Student: How can a binder satisfy an exposed strand edge, which offers backbone hydrogen bonds, while also covering a greasy patch bordered by acidic residues? That is the problem on this DUF2384 domain-containing protein from an unclassified Arthrobacter.

The target sequence: MTGRSANALLEKCGLFYDTDGLMSWLGLPYREIQERREARAILGCPTAEGDFIYPVWQFQDNGELLPGLSSILTVLSSGIDDSWTWALWLQTAVPGELNGRTVTEWLRDGGDVGPVLQLAANDAAGWAT

The starting 67-residue minibinder: SEEEEEGELRIQIILKRLGGRRALLVIFFQRRGNLYNVPIYFYFIESLEEAREKIEEAIRLYEEENR

Predicted structure:
Amino acid sequence: MTGRSANALLEKCGLFYDTDGLMSWLGLPYREIQERREARAILGCPTAEGDFIYPVWQFQDNGELLPGLSSILTVLSSGIDDSWTWALWLQTAVPGELNGRTVTEWLRDGGDVGPVLQLAANDAAGWAT
Amino acid sequence: SEEEEEGELRIQIILKRLGGRRALLVIFFQRRGNLYNVPIYFYFIESLEEAREKIEEAIRLYEEENR
Repeated sequence: MTGRSANALLEKCGLFYDTDGLMSWLGLPYREIQERREARAILGCPTAEGDFIYPVWQFQDNGELLPGLSSILTVLSSGIDDSWTWALWLQTAVPGELNGRTVTEWLRDGGDVGPVLQLAANDAAGWAT
Repeated sequence: SEEEEEGELRIQIILKRLGGRRALLVIFFQRRGNLYNVPIYFYFIESLEEAREKIEEAIRLYEEENR
């Protein structure tokens, strides 16, 4: 978490689908959603009961993941295997490299994935120690 | 809503240990539904006492926003 706020507070994180909602929106069966989550092809965050909720902001309007997001999640997973940490990371504004935008805003605006992958690698390395 | 009956508001608290003494505390306010706005609060904490303080703060902030 080097260079990021140590006490981030996010009052509204946006819309989430539960699993049934995501299945309906993407037209996919439960098993496919599960497999994509396990492969980090989508971001799913666990509730206290063990169900998953899925941030809408990770998707483009057509249901495809934001460009490069799966690669970014894979890099982050090398540092810590925790999807809530990944969600926080993606929604934290990045001064300098992303000009104060969050990773998701940057990617949605067509920003280059390369700088984001470098940030992810740096932060993941710090988490692993 | 005409779709799903909105359920009772539930406070969900997730604590994930990070490196060293730090932990990520995630507090979110969930209603049953296929798609809904989820207020979420993230805090970094170093003790359970701090976690309790942040949970109380998140509840207060949520109540102020949803008065």

Tutor: The structures and binding changes we discuss all come from computer prediction, not measurement. Initially, the binder's third strand pairs with the target backbone at Gly14 and Phe16. Nonpolar side chains from all three binder strands gather around target Trp84, and binder Arg10 forms a salt bridge with target Glu49.

Student: What happens with I14V and L24V together?

Tutor: The design is predicted to bind far more weakly than the start. Binder Ile14, in the first strand, and Leu24, in the second, both rest against target Trp84, with Leu24 also reaching Thr85. The shorter valines may cover that patch poorly, but the variant cannot be placed reliably, and neither mutation can be blamed alone.

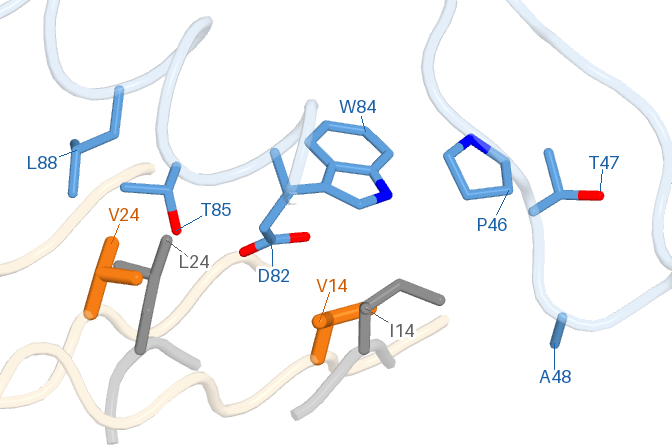
I14V and L24V near target Trp84 and Thr85, with old side chains gray, new ones orange and target residues blue. Throughout, dashed lines are the polar contacts of just the one model drawn; some don't hold up in repeat predictions, and the text doesn't count them.

Student: And Q30K, in the second strand?

Tutor: It scores far below the start. Binder Gln30 only grazes target Thr47 and Ile53, and the lysine variant has no dependable docking arrangement. A charge may be unwelcome there, though such light contacts do not explain so large a loss.

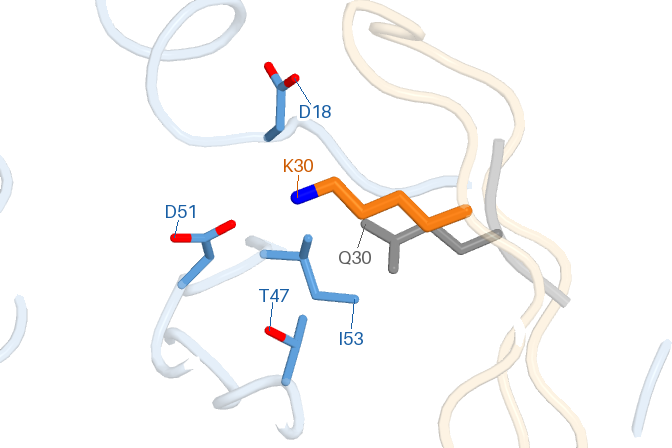
Q30K beside target Thr47 and Ile53.

Student: What does F44V do in the third strand?

Tutor: It is expected to hurt, so the start remains the current lead. Binder Phe44 lies against target Ala6 and Leu88. Valine probably lacks the ring's reach, although its placement is uncertain.

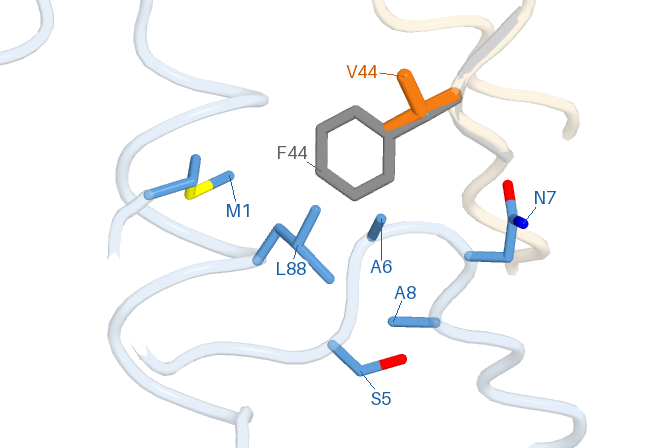
F44V laid onto the earlier pose, near target Ala6 and Leu88.

Student: How about L35E, in the same strand?

Tutor: This mutation is predicted to boost binding greatly, and the design becomes the current lead. Binder Leu35 touches target Tyr17, whereas Glu35 touches both Leu15 and Tyr17. Glutamate may pack with its methylene groups while leaving its charge in water.

The whole binder also shifts. Its Lys16 gains a salt bridge with target Asp82, and its Leu18 reaches target Trp127. Binder Gln12 trades a hydrogen bond to target Glu49 for packing against Thr47, while binder Val26 and Phe28 leave target Trp84 and Thr47, respectively. The gain may owe much to this rearrangement.

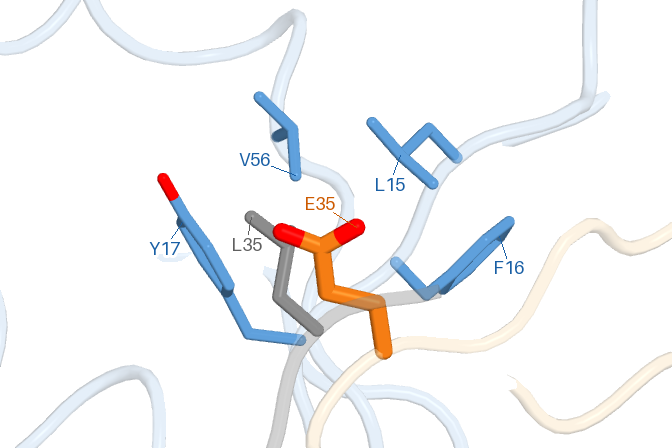
L35E alongside target Leu15 and Tyr17.

Student: With Glu35 kept, what about I27V plus Y43F?

Tutor: The pair scores far below the current lead. Binder Ile27, in the second strand, sits against target Trp84, while binder Tyr43 has no consistent partner in this pose. Trimming the tryptophan contact could be costly, but the variant's position is unresolved, and the missing hydroxyl might also matter.

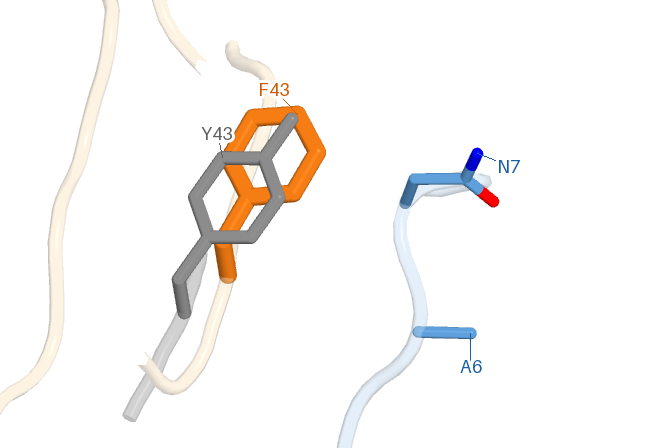
Y43F near target Ala6 and Asn7.

Student: What comes of R10A, in the first strand?

Tutor: It is predicted to diminish binding sharply. Alanine cannot make binder Arg10's salt bridge to target Glu49, and no convincing complex emerges. Since this is a single mutation, it suggests that the charge pair matters.

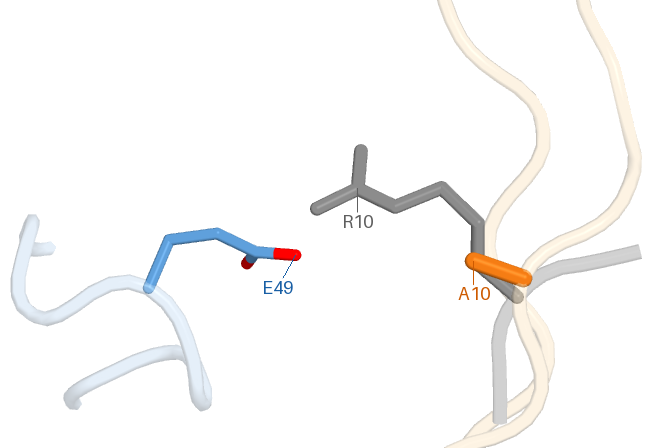
R10A laid onto the earlier pose, opposite target Glu49.

Student: And L18I with V38I?

Tutor: That design is predicted to bind much more weakly. Binder Leu18 meets target Trp127. Binder Val38 hydrogen-bonds through its backbone to target Gly14 and nestles against Phe16 and Trp84. Both mutations preserve nonpolar character, so shape may be the issue, but there is no trustworthy pose to show where.

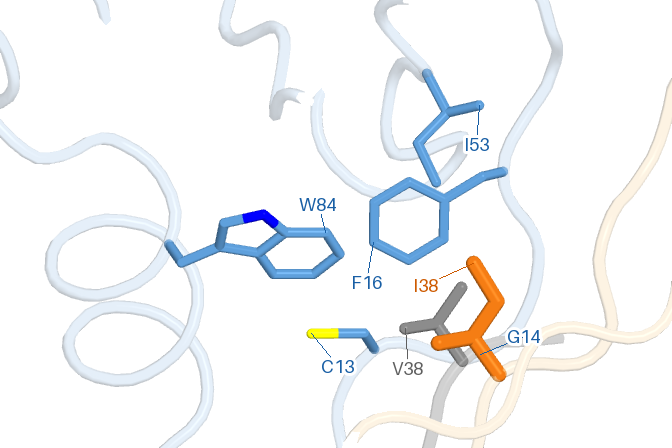
V38I among target Gly14, Phe16 and Trp84.

Student: What about the neighbouring mutations R17W and L18K?

Tutor: Together they are expected to hurt badly. Binder Arg17 only brushes target Ile80, while binder Leu18 offers a nonpolar surface to target Trp127. Either a bulky ring at 17 or a charge at 18 could disturb this corner; the new contacts cannot be assigned.

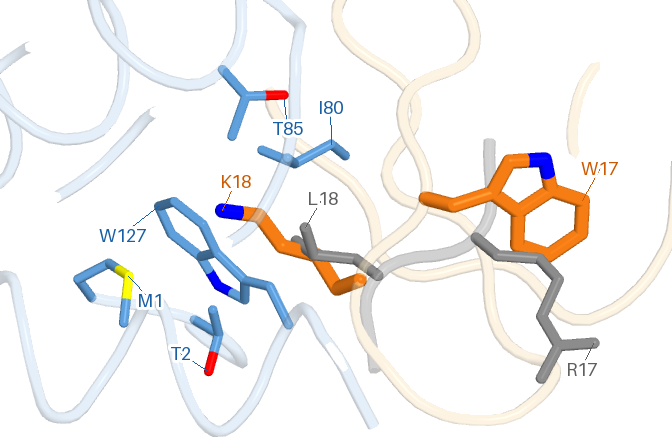
R17W and L18K laid onto the earlier pose, near target Ile80 and Trp127.

Student: How do N34H and E35V fare?

Tutor: They score far below the current lead. Binder Asn34, in a loop, makes a backbone hydrogen bond with target Asp18 and touches Gly21, next to binder Glu35's contacts with target Leu15 and Tyr17. Histidine may fit the loop poorly, or valine may be too short. The predicted placement is too uncertain to say.

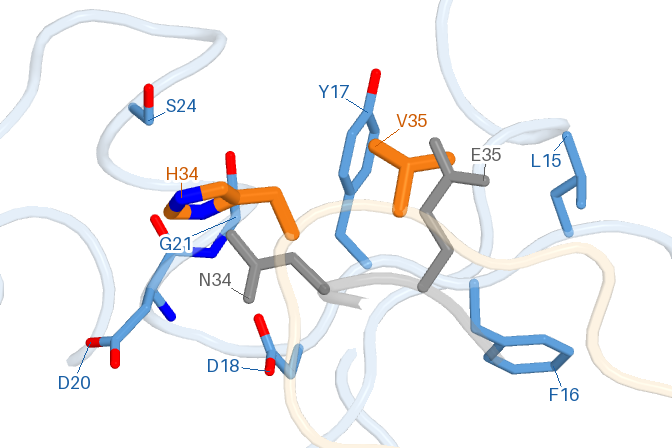
N34H and E35V near target Leu15, Tyr17, Asp18 and Gly21.

Student: What does P39Q do in the third strand?

Tutor: The design is predicted to bind far more tightly and takes over as the current lead. Binder Pro39 has no stable contact, but Gln39 lies against target Lys12. Binder Val38 also gains contact with target Cys13, and binder Leu18 with target Ile80. Proline lacks a backbone NH and restricts strand geometry, so replacing it plausibly allows more regular pairing.

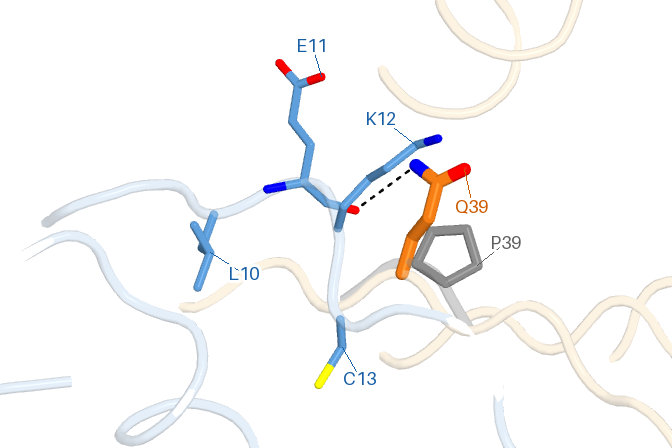
P39Q beside target Glu11, Lys12 and Cys13.

Student: And adding K16D and L18M in the first strand?

Tutor: The pair is expected to help, and both are carried forward. Binder Met18 keeps leucine's contacts with target Ile80 and Trp127 and adds Thr85. Binder Asp16, like the lysine, touches target Ile80 and Asp82 and hydrogen-bonds to Thr85, but the salt bridge gives way to two nearby negative charges. Flexible methionine may compensate, though its contribution is not isolated.

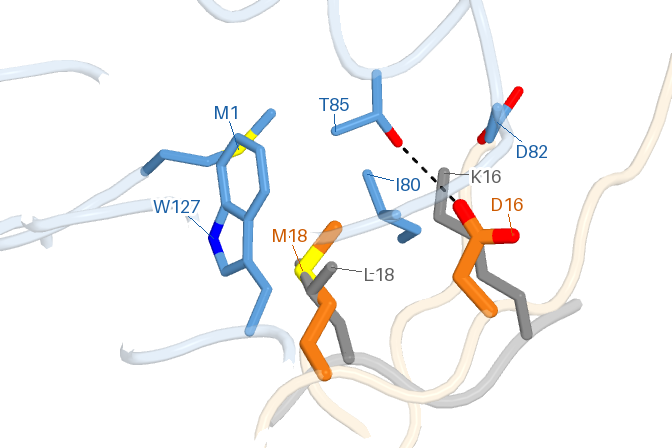
K16D and L18M near target Ile80, Asp82, Thr85 and Trp127.

Student: What about two tyrosines, L25Y and F42Y?

Tutor: They are predicted to diminish binding substantially. In the second strand, binder Leu25 contacts target Trp84; Tyr25 instead meets Leu88 and hydrogen-bonds to Thr85. At binder position 42, tyrosine keeps target Leu88 but loses Met1. Binder Asp16 also loses its packing and hydrogen bond. The larger, more polar side chains seem to unsettle the fit.

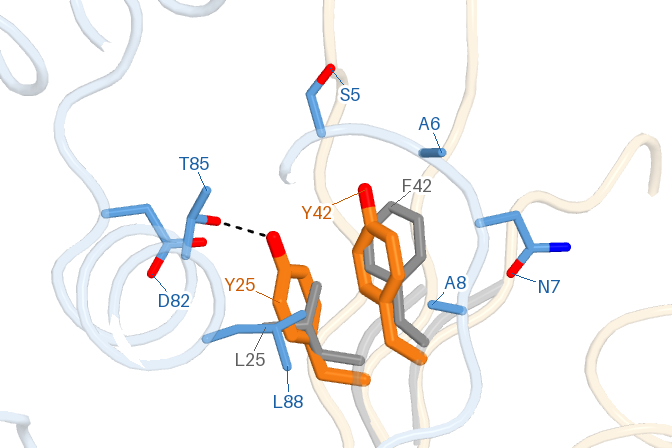
L25Y and F42Y around target Thr85 and Leu88.

Student: What if D16N removes the charge at 16?

Tutor: It scores about level with the current lead, so Asp16 stays. Binder Asn16 still touches target Ile80 and Asp82, and it hydrogen-bonds to Asp82 instead of Thr85. Either the repulsion costs little, or changing partners offsets the relief.

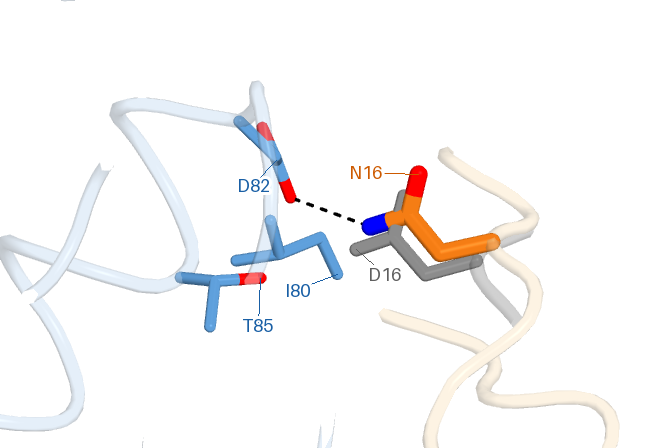
D16N beside target Ile80, Asp82 and Thr85.

Student: And V38P with F44Y?

Tutor: This design is predicted to bind far more weakly. Binder Val38 now makes backbone hydrogen bonds with target Cys13 and Gly14, whereas binder Phe44 hardly reaches target Ala6. Proline cannot donate such a bond, making broken pairing a likely cause, but the mutations come together and yield no reliable pose.

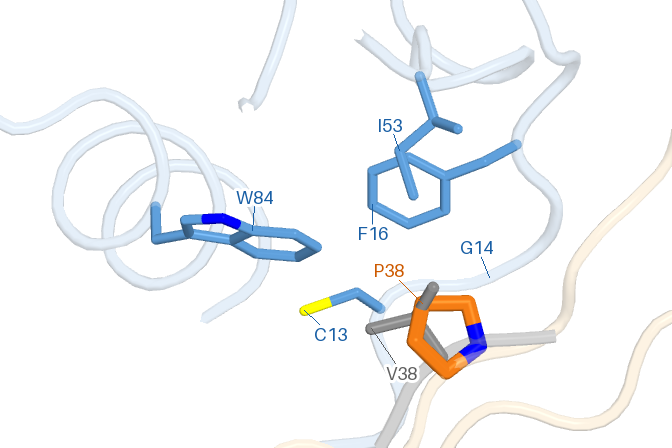
V38P near target Cys13, Gly14 and Phe16.

Student: How about I40Y and F44L?

Tutor: They are expected to hurt greatly. Binder Ile40 fits against target Cys13, Trp84 and Leu88, and Tyr40 loses Cys13. Binder position 44 swaps a faint contact with target Ala6 for one with Arg4, and binder Asp16 loses its bond to target Thr85. Tyrosine may be too bulky here, though Leu44 could share the blame.

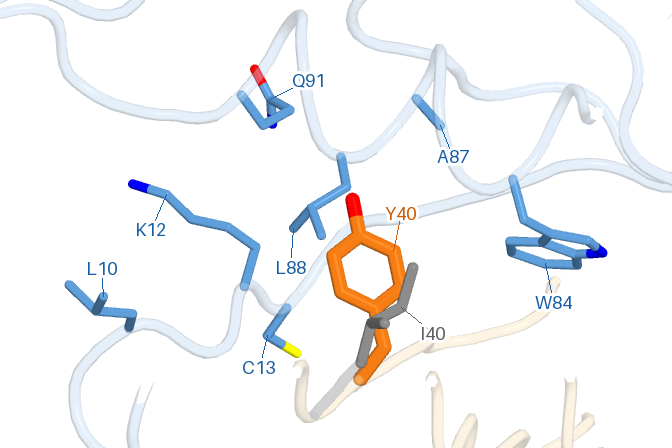
I40Y among target Cys13, Trp84 and Leu88.

Student: What does E65R do in the binder's helix?

Tutor: Predicted binding is essentially unchanged, and the mutation is not kept. Binder Glu65 skims target Glu11, while Arg65 rests against target Leu10. This position appears peripheral and tolerant of either charge.

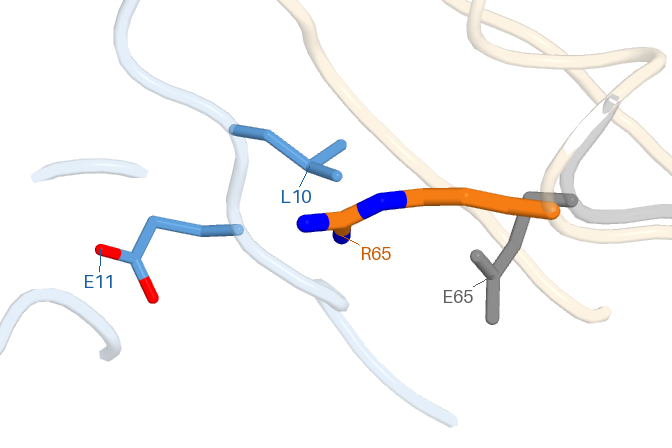
E65R near target Leu10 and Glu11.

Student: Which design is best overall?

Tutor: The one carrying L35E, P39Q, K16D and L18M. It scores far above the start, with a confidently predicted interface.

Its sequence: SEEEEEGELRIQIILDRMGGRRALLVIFFQRRGNEYNVQIYFYFIESLEEAREKIEEAIRLYEEENR

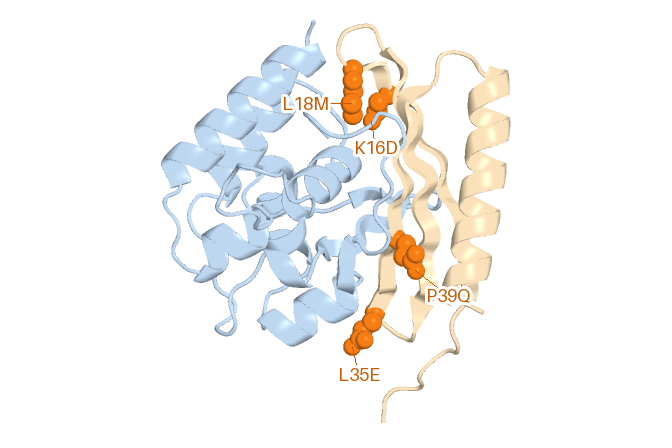
The whole final complex, with the target pale blue, the binder pale orange and side chains that differ from the start as orange spheres.

Student: So what does this target want from a binder?

Tutor: The predictions favor a proline-free edge strand, with binder Asn34, Tyr36 and Val38 pairing to the target backbone, glutamate at 35 and glutamine at 39. They favor nonpolar side chains at binder positions 14, 25, 27, 29, 38 and 40 around target Trp84, with phenylalanines retained at 42 and 44. At the rim, binder Arg10 suits target Glu49, and binder Met18 suits target Ile80 and Trp127, accompanied by either aspartate or asparagine at 16.

They argue against removing binder Arg10 and, in the starting design, against lysine at 30 or valine at 44. More tentatively, since those mutations come in pairs, they disfavor shrinking the side chains around target Trp84 or replacing them with tyrosine.